User: The target is a BrnT family toxin from Alphaproteobacteria.

Target sequence: MAFGDRIFEDDDHLLIPSIREVDGEERFKVVGIVEEKLFTGVFVWRGDLPRFISVRRSNKGEERTYRTAG

Starting antibody Fv: VH: EVQLVQSGAEVKKPGASVKVSCKASGYNIANYFTYWVRQAPGQGLEWIGEIIHSLRYINFNEKFKSRATLTVDTSTSTAYLELSSLRSEDTAVYYCARRFGGTYWGQGTLVTVSS VL: DIQMTQSPSSLSASVGDRVTITCKASQNIYSALAWFQQKPGKAPKGLIYSASNLQSGVPSRFSGSGSGTDFTLTISSLQPEDFATYYCQQSEYRPFTFGQGTKVEIK

Here is the predicted structure of the unmutated complex.
Amino acid sequence: MAFGDRIFEDDDHLLIPSIREVDGEERFKVVGIVEEKLFTGVFVWRGDLPRFISVRRSNKGEERTYRTAG
Amino acid sequence: EVQLVQSGAEVKKPGASVKVSCKASGYNIANYFTYWVRQAPGQGLEWIGEIIHSLRYINFNEKFKSRATLTVDTSTSTAYLELSSLRSEDTAVYYCARRFGGTYWGQGTLVTVSS
Amino acid sequence: DIQMTQSPSSLSASVGDRVTITCKASQNIYSALAWFQQKPGKAPKGLIYSASNLQSGVPSRFSGSGSGTDFTLTISSLQPEDFATYYCQQSEYRPFTFGQGTKVEIK
């Protein structure tokens, strides 16, 4: 299982729309907890599965959004 | 636990519209795929479309695109399928489903279209 | 649209039998394949996603394999509650099409 897929395993994961397209593909973010730390995955949809472009620790803005969502 | 509870059976005349509801519990409906699928009597399964509300991400099977509308009301945790210009061949059980890896299904809503 | 063809259309088996159902895609769908179980009058139930991942709460006697165009659902030791119709569905290319179903009946 790719590390990015583990972000989606957070039952409280947050999906964030992107205002940027790259090469005609709309990009999205998923924010969620993996191993007690908050991660952000940047991905595109391939069918109904995410294809991750990058996975990193969440920044302060993303963390704030995650904690106030819900 | 994940649960999807759909509205009750409907009987419609040709040319009418139907709006099927799908109330979700146990998860945030806005951050998961909601699929809509139908099954005509004695037939297989047919994918209608999908929505992820938080992403404003909606796709349709082209067969339904001109007649189908998908929405989500986050305040009531409810997804809706509206299908217009009904025909007799639209008689089916309509299912909602939560899709992310695995799939969790609603109980189905029978829509009967008859004159 | 991607055509999904299941084999066989139906089969008869006894409790304890190993049952194998195949699903063939008309083009490469990588591993974007799910398996569902449906009993008469009931909604489908998810079994396998991404070709080989067992959905939570599904008994370990169910397994999936394959990639590309050829996929297999296996029930290692058929139980009385496994008599049902089984469907595959691809989710690589929209519209996400289903196989025609395989009915598993008691012998």

Advisor: Structures and outcomes here come from computed predictions, not from measured affinities.

User: Numbering each chain sequentially, with H: for heavy, L: for light and no prefix for the target, what does L:A32N + L:S50D do?

Advisor: L:A32 has no stable contact, and L:S50 grazes L49. The pair is predicted to be beneficial and becomes the current lead. L:N32 hydrogen-bonds to D48 and rests against L49, while L:D50 still only grazes L49. The asparagine's amide, a good partner for a carboxylate, probably explains the gain.

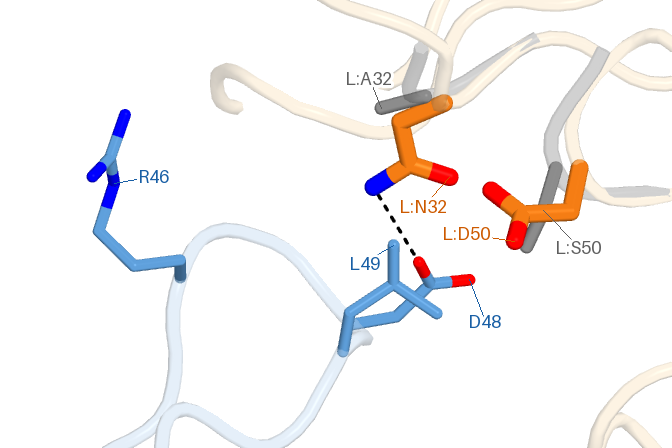
L:A32N + L:S50D near R46, D48 and L49, with old side chains gray, new ones orange and target residues blue. Here and below, any dashes link polar atoms that lie close in one sampled model; the discussion ignores those that don't recur across predictions.

User: How about H:R99H + H:F100I + L:N32L?

Advisor: H:R99 forms a salt bridge with D48, L:N32 bonds to D48, and H:F100 contacts F8, H13, L15 and W45. The variant is inferior by the score. H:H99 offers D48 a hydrogen bond in place of the salt bridge, L:L32 touches G47 and L49, and H:I100 retains only F8. Poorer pairing of D48's charge may be the cost.

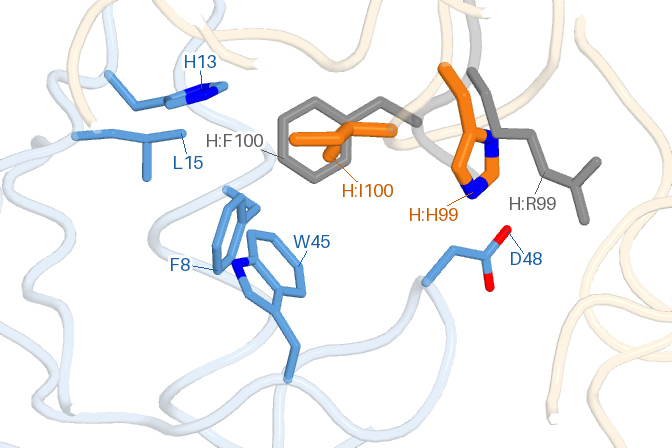
H:F100I + H:R99H with F8, W45 and D48.

User: What happens with H:I52V + H:L55Y?

Advisor: Both old residues touch L15 and W45, and H:L55 also meets I16, P17 and F28. The prediction is strongly deleterious. H:V52 loses contact, and H:Y55 misses I16 and W45. A shortened side chain beside a bulky ring seems to fit this hydrophobic patch badly.

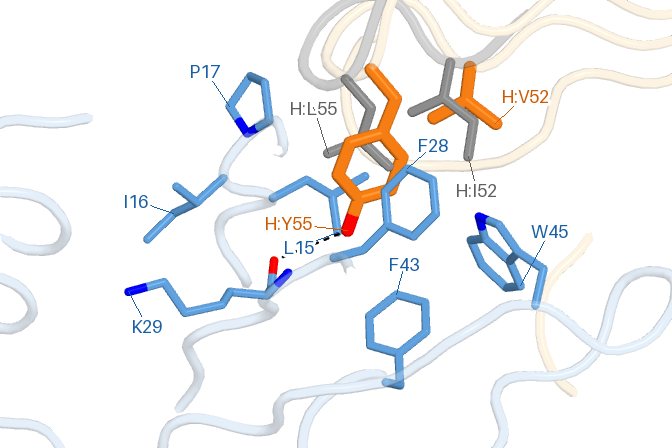
H:L55Y + H:I52V with L15, F28 and W45.

User: And H:Y32G + H:Y35W + L:S91R?

Advisor: H:Y32 lies against H13 and bonds to the D11 backbone, while H:Y35 and L:S91 hydrogen-bond to D48. This scores far below the current lead. No reliable binding arrangement emerges; losing both hydroxyls at D48 and adding bulk could be why.

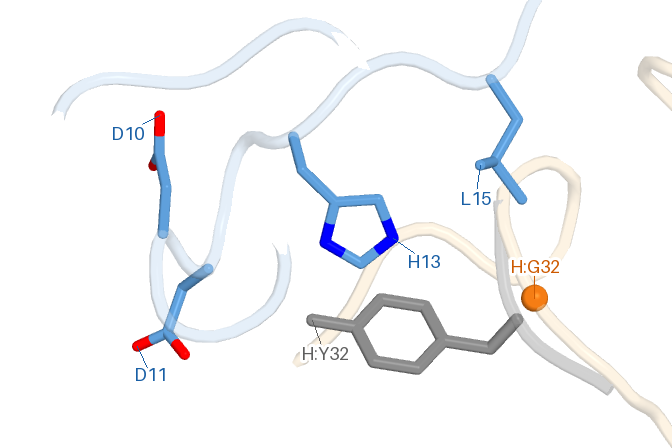
H:Y32G overlaid on the earlier pose, near D11 and H13.

User: What about L:S91R + L:E92S?

Advisor: Besides the L:S91 bonds to D48, L:E92 makes a salt bridge with R46 and a backbone bond with G47. The pair is predicted to be highly deleterious. The model cannot place the antibody with confidence. Despite its complementary charge, arginine may be too large beside D48.

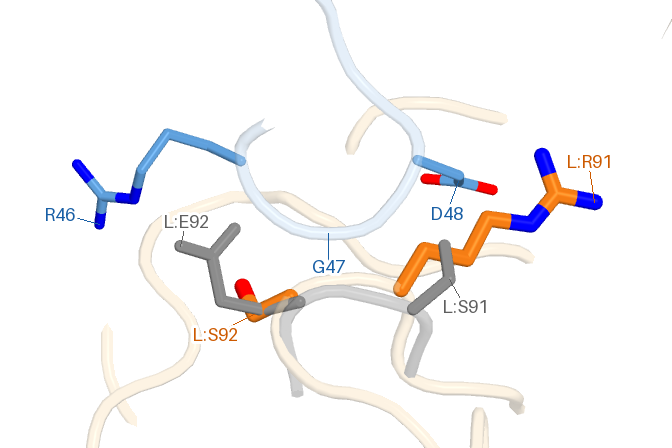
L:S91R + L:E92S overlaid on the earlier pose, near R46, G47 and D48.

User: How does H:Y32A + H:F100L + L:E92D fare?

Advisor: H:Y32 touches D11 and H13, H:F100 the surface around F8, and L:E92 both R46 and G47. The result is markedly inferior. With the pose uncertain, shrinking contact residues across the site is only a plausible cause.

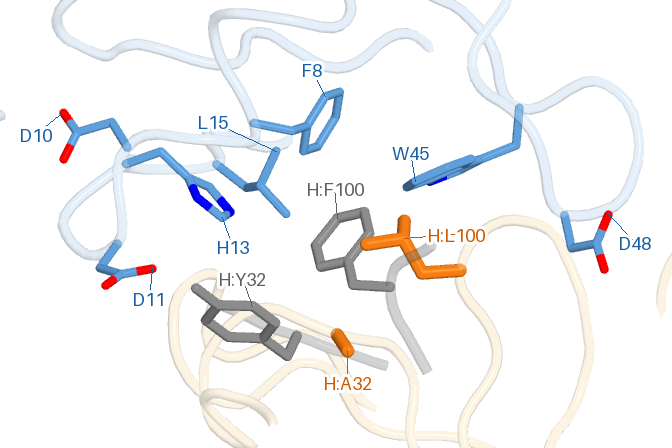
H:F100L + H:Y32A with F8, D11 and H13.

User: What of H:S54I + H:R99N?

Advisor: H:S54 brushes L15 and P17, and H:R99 pairs with D48. The score falls sharply. No dependable pose results, perhaps because neutral asparagine cannot replace the salt bridge.

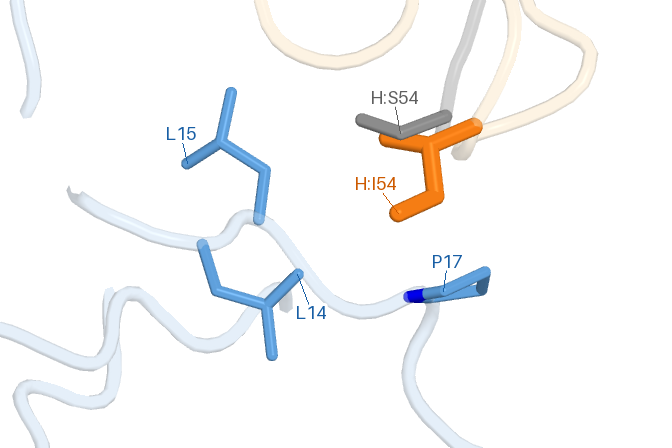
H:S54I overlaid on the earlier pose, near L15 and P17.

User: And H:F33R + H:H53Y + H:F100M?

Advisor: H:F33 lies against W45 and D48, H:H53 has no lasting contact, and H:F100 spans F8, H13, L15 and W45. Superior by the score, this becomes the current lead. H:R33 keeps its predecessor's contacts and adds a hydrogen bond to the D48 backbone. H:Y53 stays off the target, and H:M100 touches only F8. The new bond may help, but no replacement is isolated.

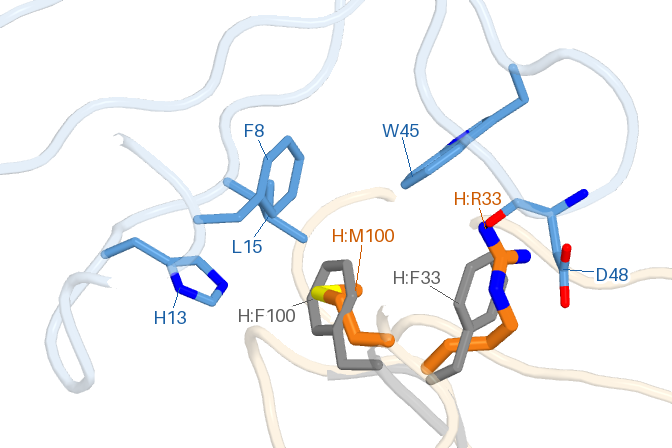
H:F100M + H:F33R with F8, W45 and D48.

User: What does L:Y30K + L:D50T + L:S91G do?

Advisor: L:Y30 skims R46, L:D50 skims L49, and L:S91 bonds to D48 through backbone and side chain. The combination is predicted to be strongly deleterious. The antibody shifts pose, with L:K30 and L:T50 out of contact and L:G91 just reaching D12. Losing the serine's hydroxyl while putting lysine near R46 might dislodge the light chain.

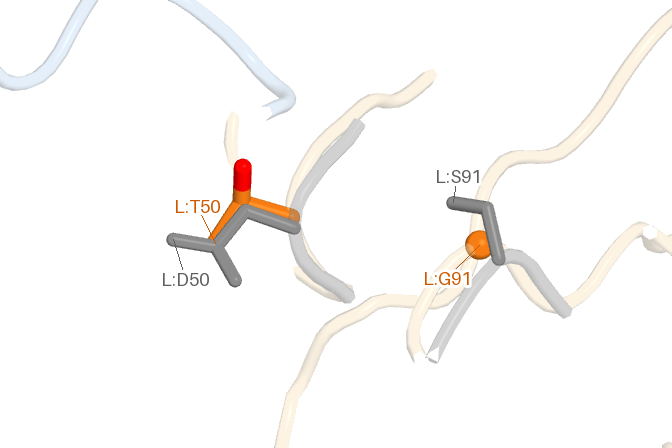
L:S91G + L:D50T, with the old binder overlaid on the new pose and no target residue close enough to draw.

User: How about H:S54P + H:L55I + L:F96M?

Advisor: H:S54 borders the hydrophobic patch that H:L55 occupies, and L:F96 rests on G47 and D48. This is far inferior to the current lead. The placement is unreliable; proline and a beta-branched neighbor may distort CDR-H2.

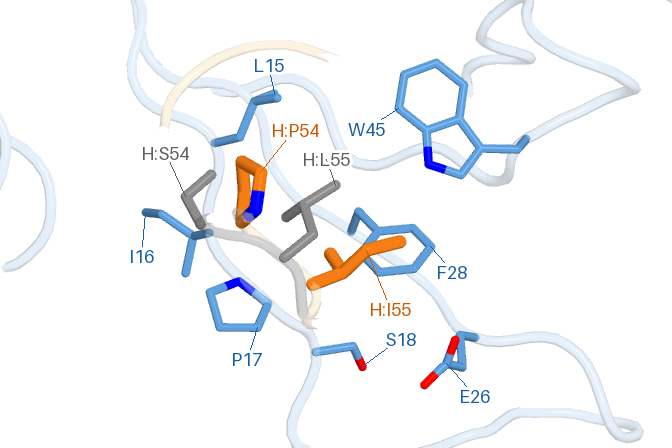
H:L55I + H:S54P overlaid on the earlier pose, near L15, P17 and W45.

User: And H:S54T + H:L55V?

Advisor: H:S54 lightly touches L15 and P17, while H:L55 reaches across to W45. A large drop is predicted. H:T54 grazes only L15, and H:V55 keeps L15, I16, P17 and F28 but misses W45. Valine is probably too short, and H:Y32 also loses its D11 bond.

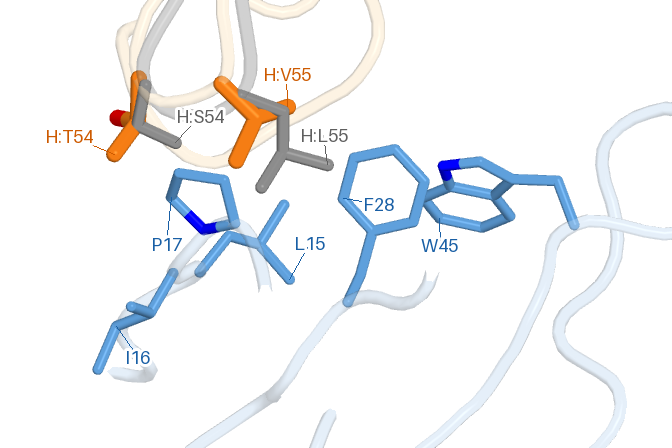
H:L55V + H:S54T with L15, P17 and W45.

User: What happens with H:A30T + H:G101F + L:S91G?

Advisor: Of the old residues, only L:S91 holds the target, at D48. The set is predicted to be neutral, so the current lead stays. H:T30 makes no contact, H:F101 settles against D5, F8, L49 and P50, and L:G91 keeps only the backbone bond. New packing may offset the lost hydroxyl. Glycine here evidently need not change the pose.

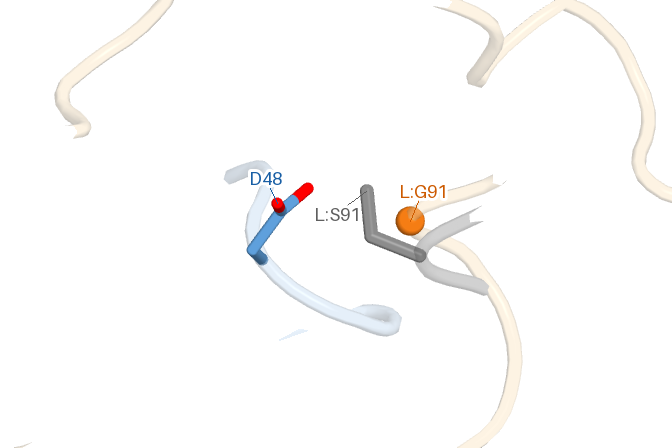
L:S91G beside D48.

User: What about H:R33F + L:F96Y?

Advisor: H:R33 contacts W45 and D48, and L:F96 contacts G47 and D48. The score is about level, and neither replacement is kept. Both new rings preserve the packing, though the bond from H:R33 to the D48 backbone disappears. That cautions against crediting arginine alone for the earlier gain.

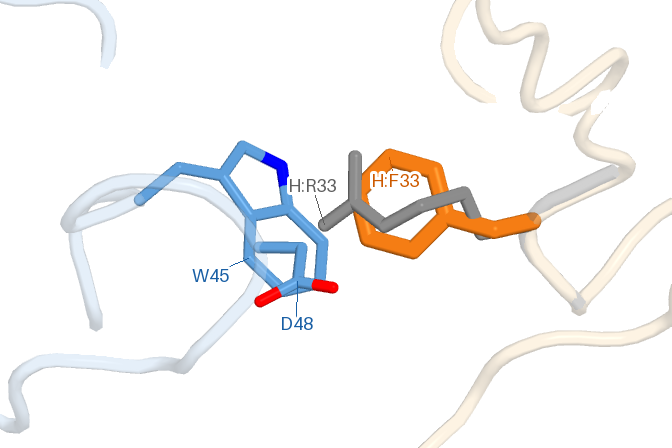
H:R33F with W45 and D48.

User: How does H:S54H + H:L55P fare?

Advisor: H:S54 sits at the rim of the patch, with H:L55 covering it. The pair is predicted to be very deleterious. H:H54 brushes L14 and L15, H:P55 retains only L15 and P17, and the CDR-H1 hydrogen bonds rearrange. Proline likely leaves F28 and W45 poorly covered.

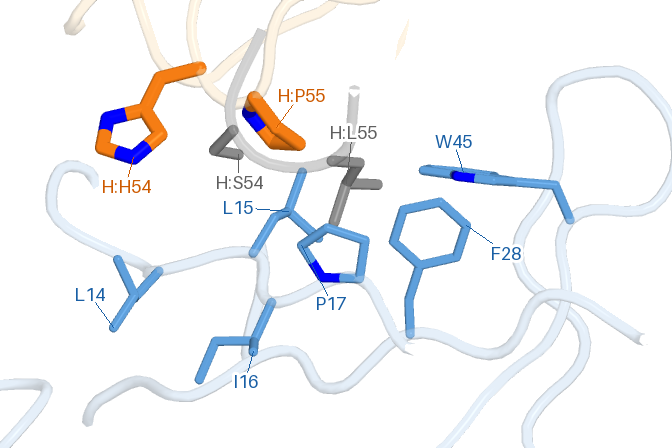
H:L55P + H:S54H with L15, P17, F28 and W45.

User: And H:S54Y + H:L55M + H:Y57H?

Advisor: Alongside H:S54 and H:L55, H:Y57 leans on F28 and W45. The variant is much inferior by the score. H:Y54 reaches L15 and W45, but H:M55 keeps only F28 and H:H57 loses contact. The new ring may crowd its neighbors off the patch.

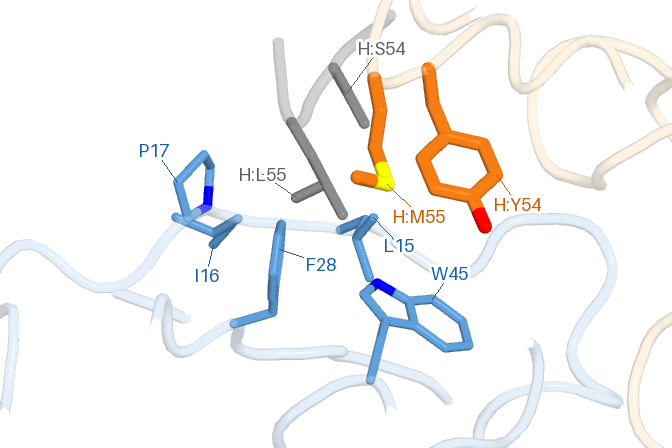
H:L55M + H:S54Y with L15, F28 and W45.

User: What of H:L55K + H:R99K + L:R94G?

Advisor: H:L55 covers the patch, H:R99 pairs with D48, and L:R94 bonds to the G47 backbone. Together the replacements are predicted to be severely deleterious. No trustworthy pose appears. Charged lysine on a hydrophobic surface is one likely liability.

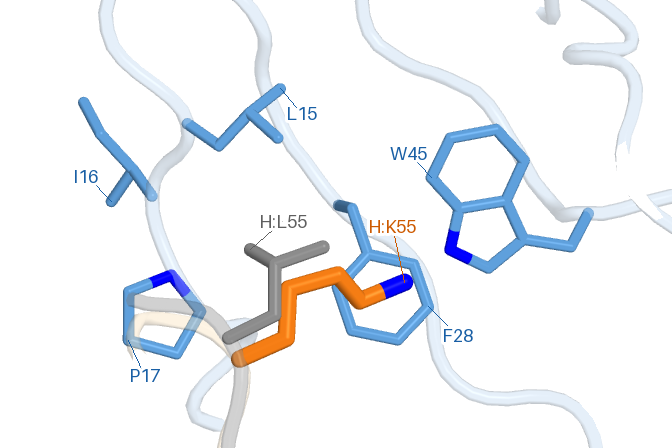
H:L55K overlaid on the earlier pose, near L15, F28 and W45.

User: What does H:G101F + L:I29V + L:D50S do?

Advisor: H:G101 and L:I29 have no stable contacts, and L:D50 grazes L49. The set is predicted to be beneficial and becomes the current lead. H:F101 again meets D5, F8, L49 and P50, now with the L:S91 hydrogen bonds intact. L:V29 stays clear and L:S50 only skims L49, so the ring probably supplies the gain.

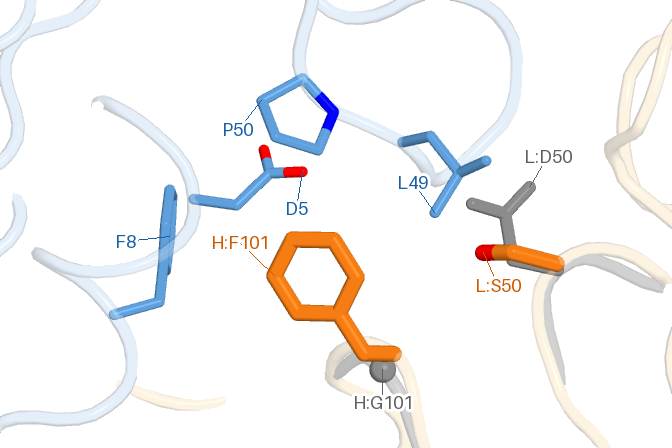
H:G101F + L:D50S with D5, F8, L49 and P50.

User: And H:Y35H + L:S91K + L:E92Q?

Advisor: H:Y35 and L:S91 bond to D48, and L:E92 to the G47 backbone. The outcome is far inferior. The pose is again uncertain, consistent with a long side chain at L:91 crowding D48.

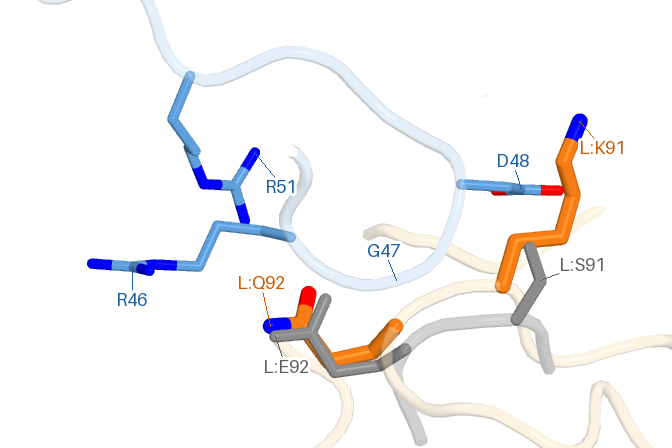
L:S91K + L:E92Q overlaid on the earlier pose, near R46, G47 and D48.

User: Which design is best overall, and what does this target want?

Advisor: The best carries H:F33R + H:H53Y + H:F100M + H:G101F + L:I29V + L:A32N. It scores far above the start, with a confidently predicted interface.

Final sequence: VH: EVQLVQSGAEVKKPGASVKVSCKASGYNIANYRTYWVRQAPGQGLEWIGEIIYSLRYINFNEKFKSRATLTVDTSTSTAYLELSSLRSEDTAVYYCARRMFGTYWGQGTLVTVSS VL: DIQMTQSPSSLSASVGDRVTITCKASQNVYSNLAWFQQKPGKAPKGLIYSASNLQSGVPSRFSGSGSGTDFTLTISSLQPEDFATYYCQQSEYRPFTFGQGTKVEIK

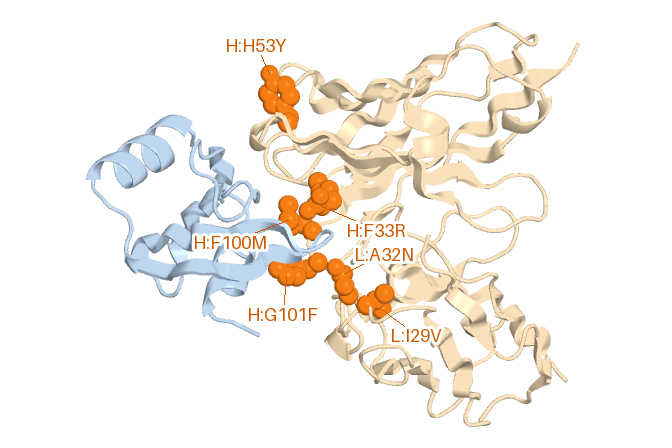
The final complex, with the target pale blue, the binder pale orange and side chains that differ from the start as orange spheres.

The predictions favor surrounding D48 with a positive charge from H:R99 and hydrogen bonds from H:Y35 and a small L:S91. Nearby, L:N32 now bonds to the R46 backbone, while L:E92, L:R94 and L:F96 hold G47. H:33 accepts arginine or phenylalanine against W45.

They also favor leucine at H:55, flanked by H:I52 and H:Y57, on the patch formed by L15, I16, P17, F28 and W45. H:N31 and H:Y32 hold the edge around H13, and an aromatic ring at H:101 adds packing between F8 and P50.

Replacing H:L55, H:R99, H:Y32 or H:Y35, enlarging H:S54, or putting a long basic residue at L:91 appears only in inferior variants. These are best avoided, though each comes bundled with other replacements, so individual blame remains an inference.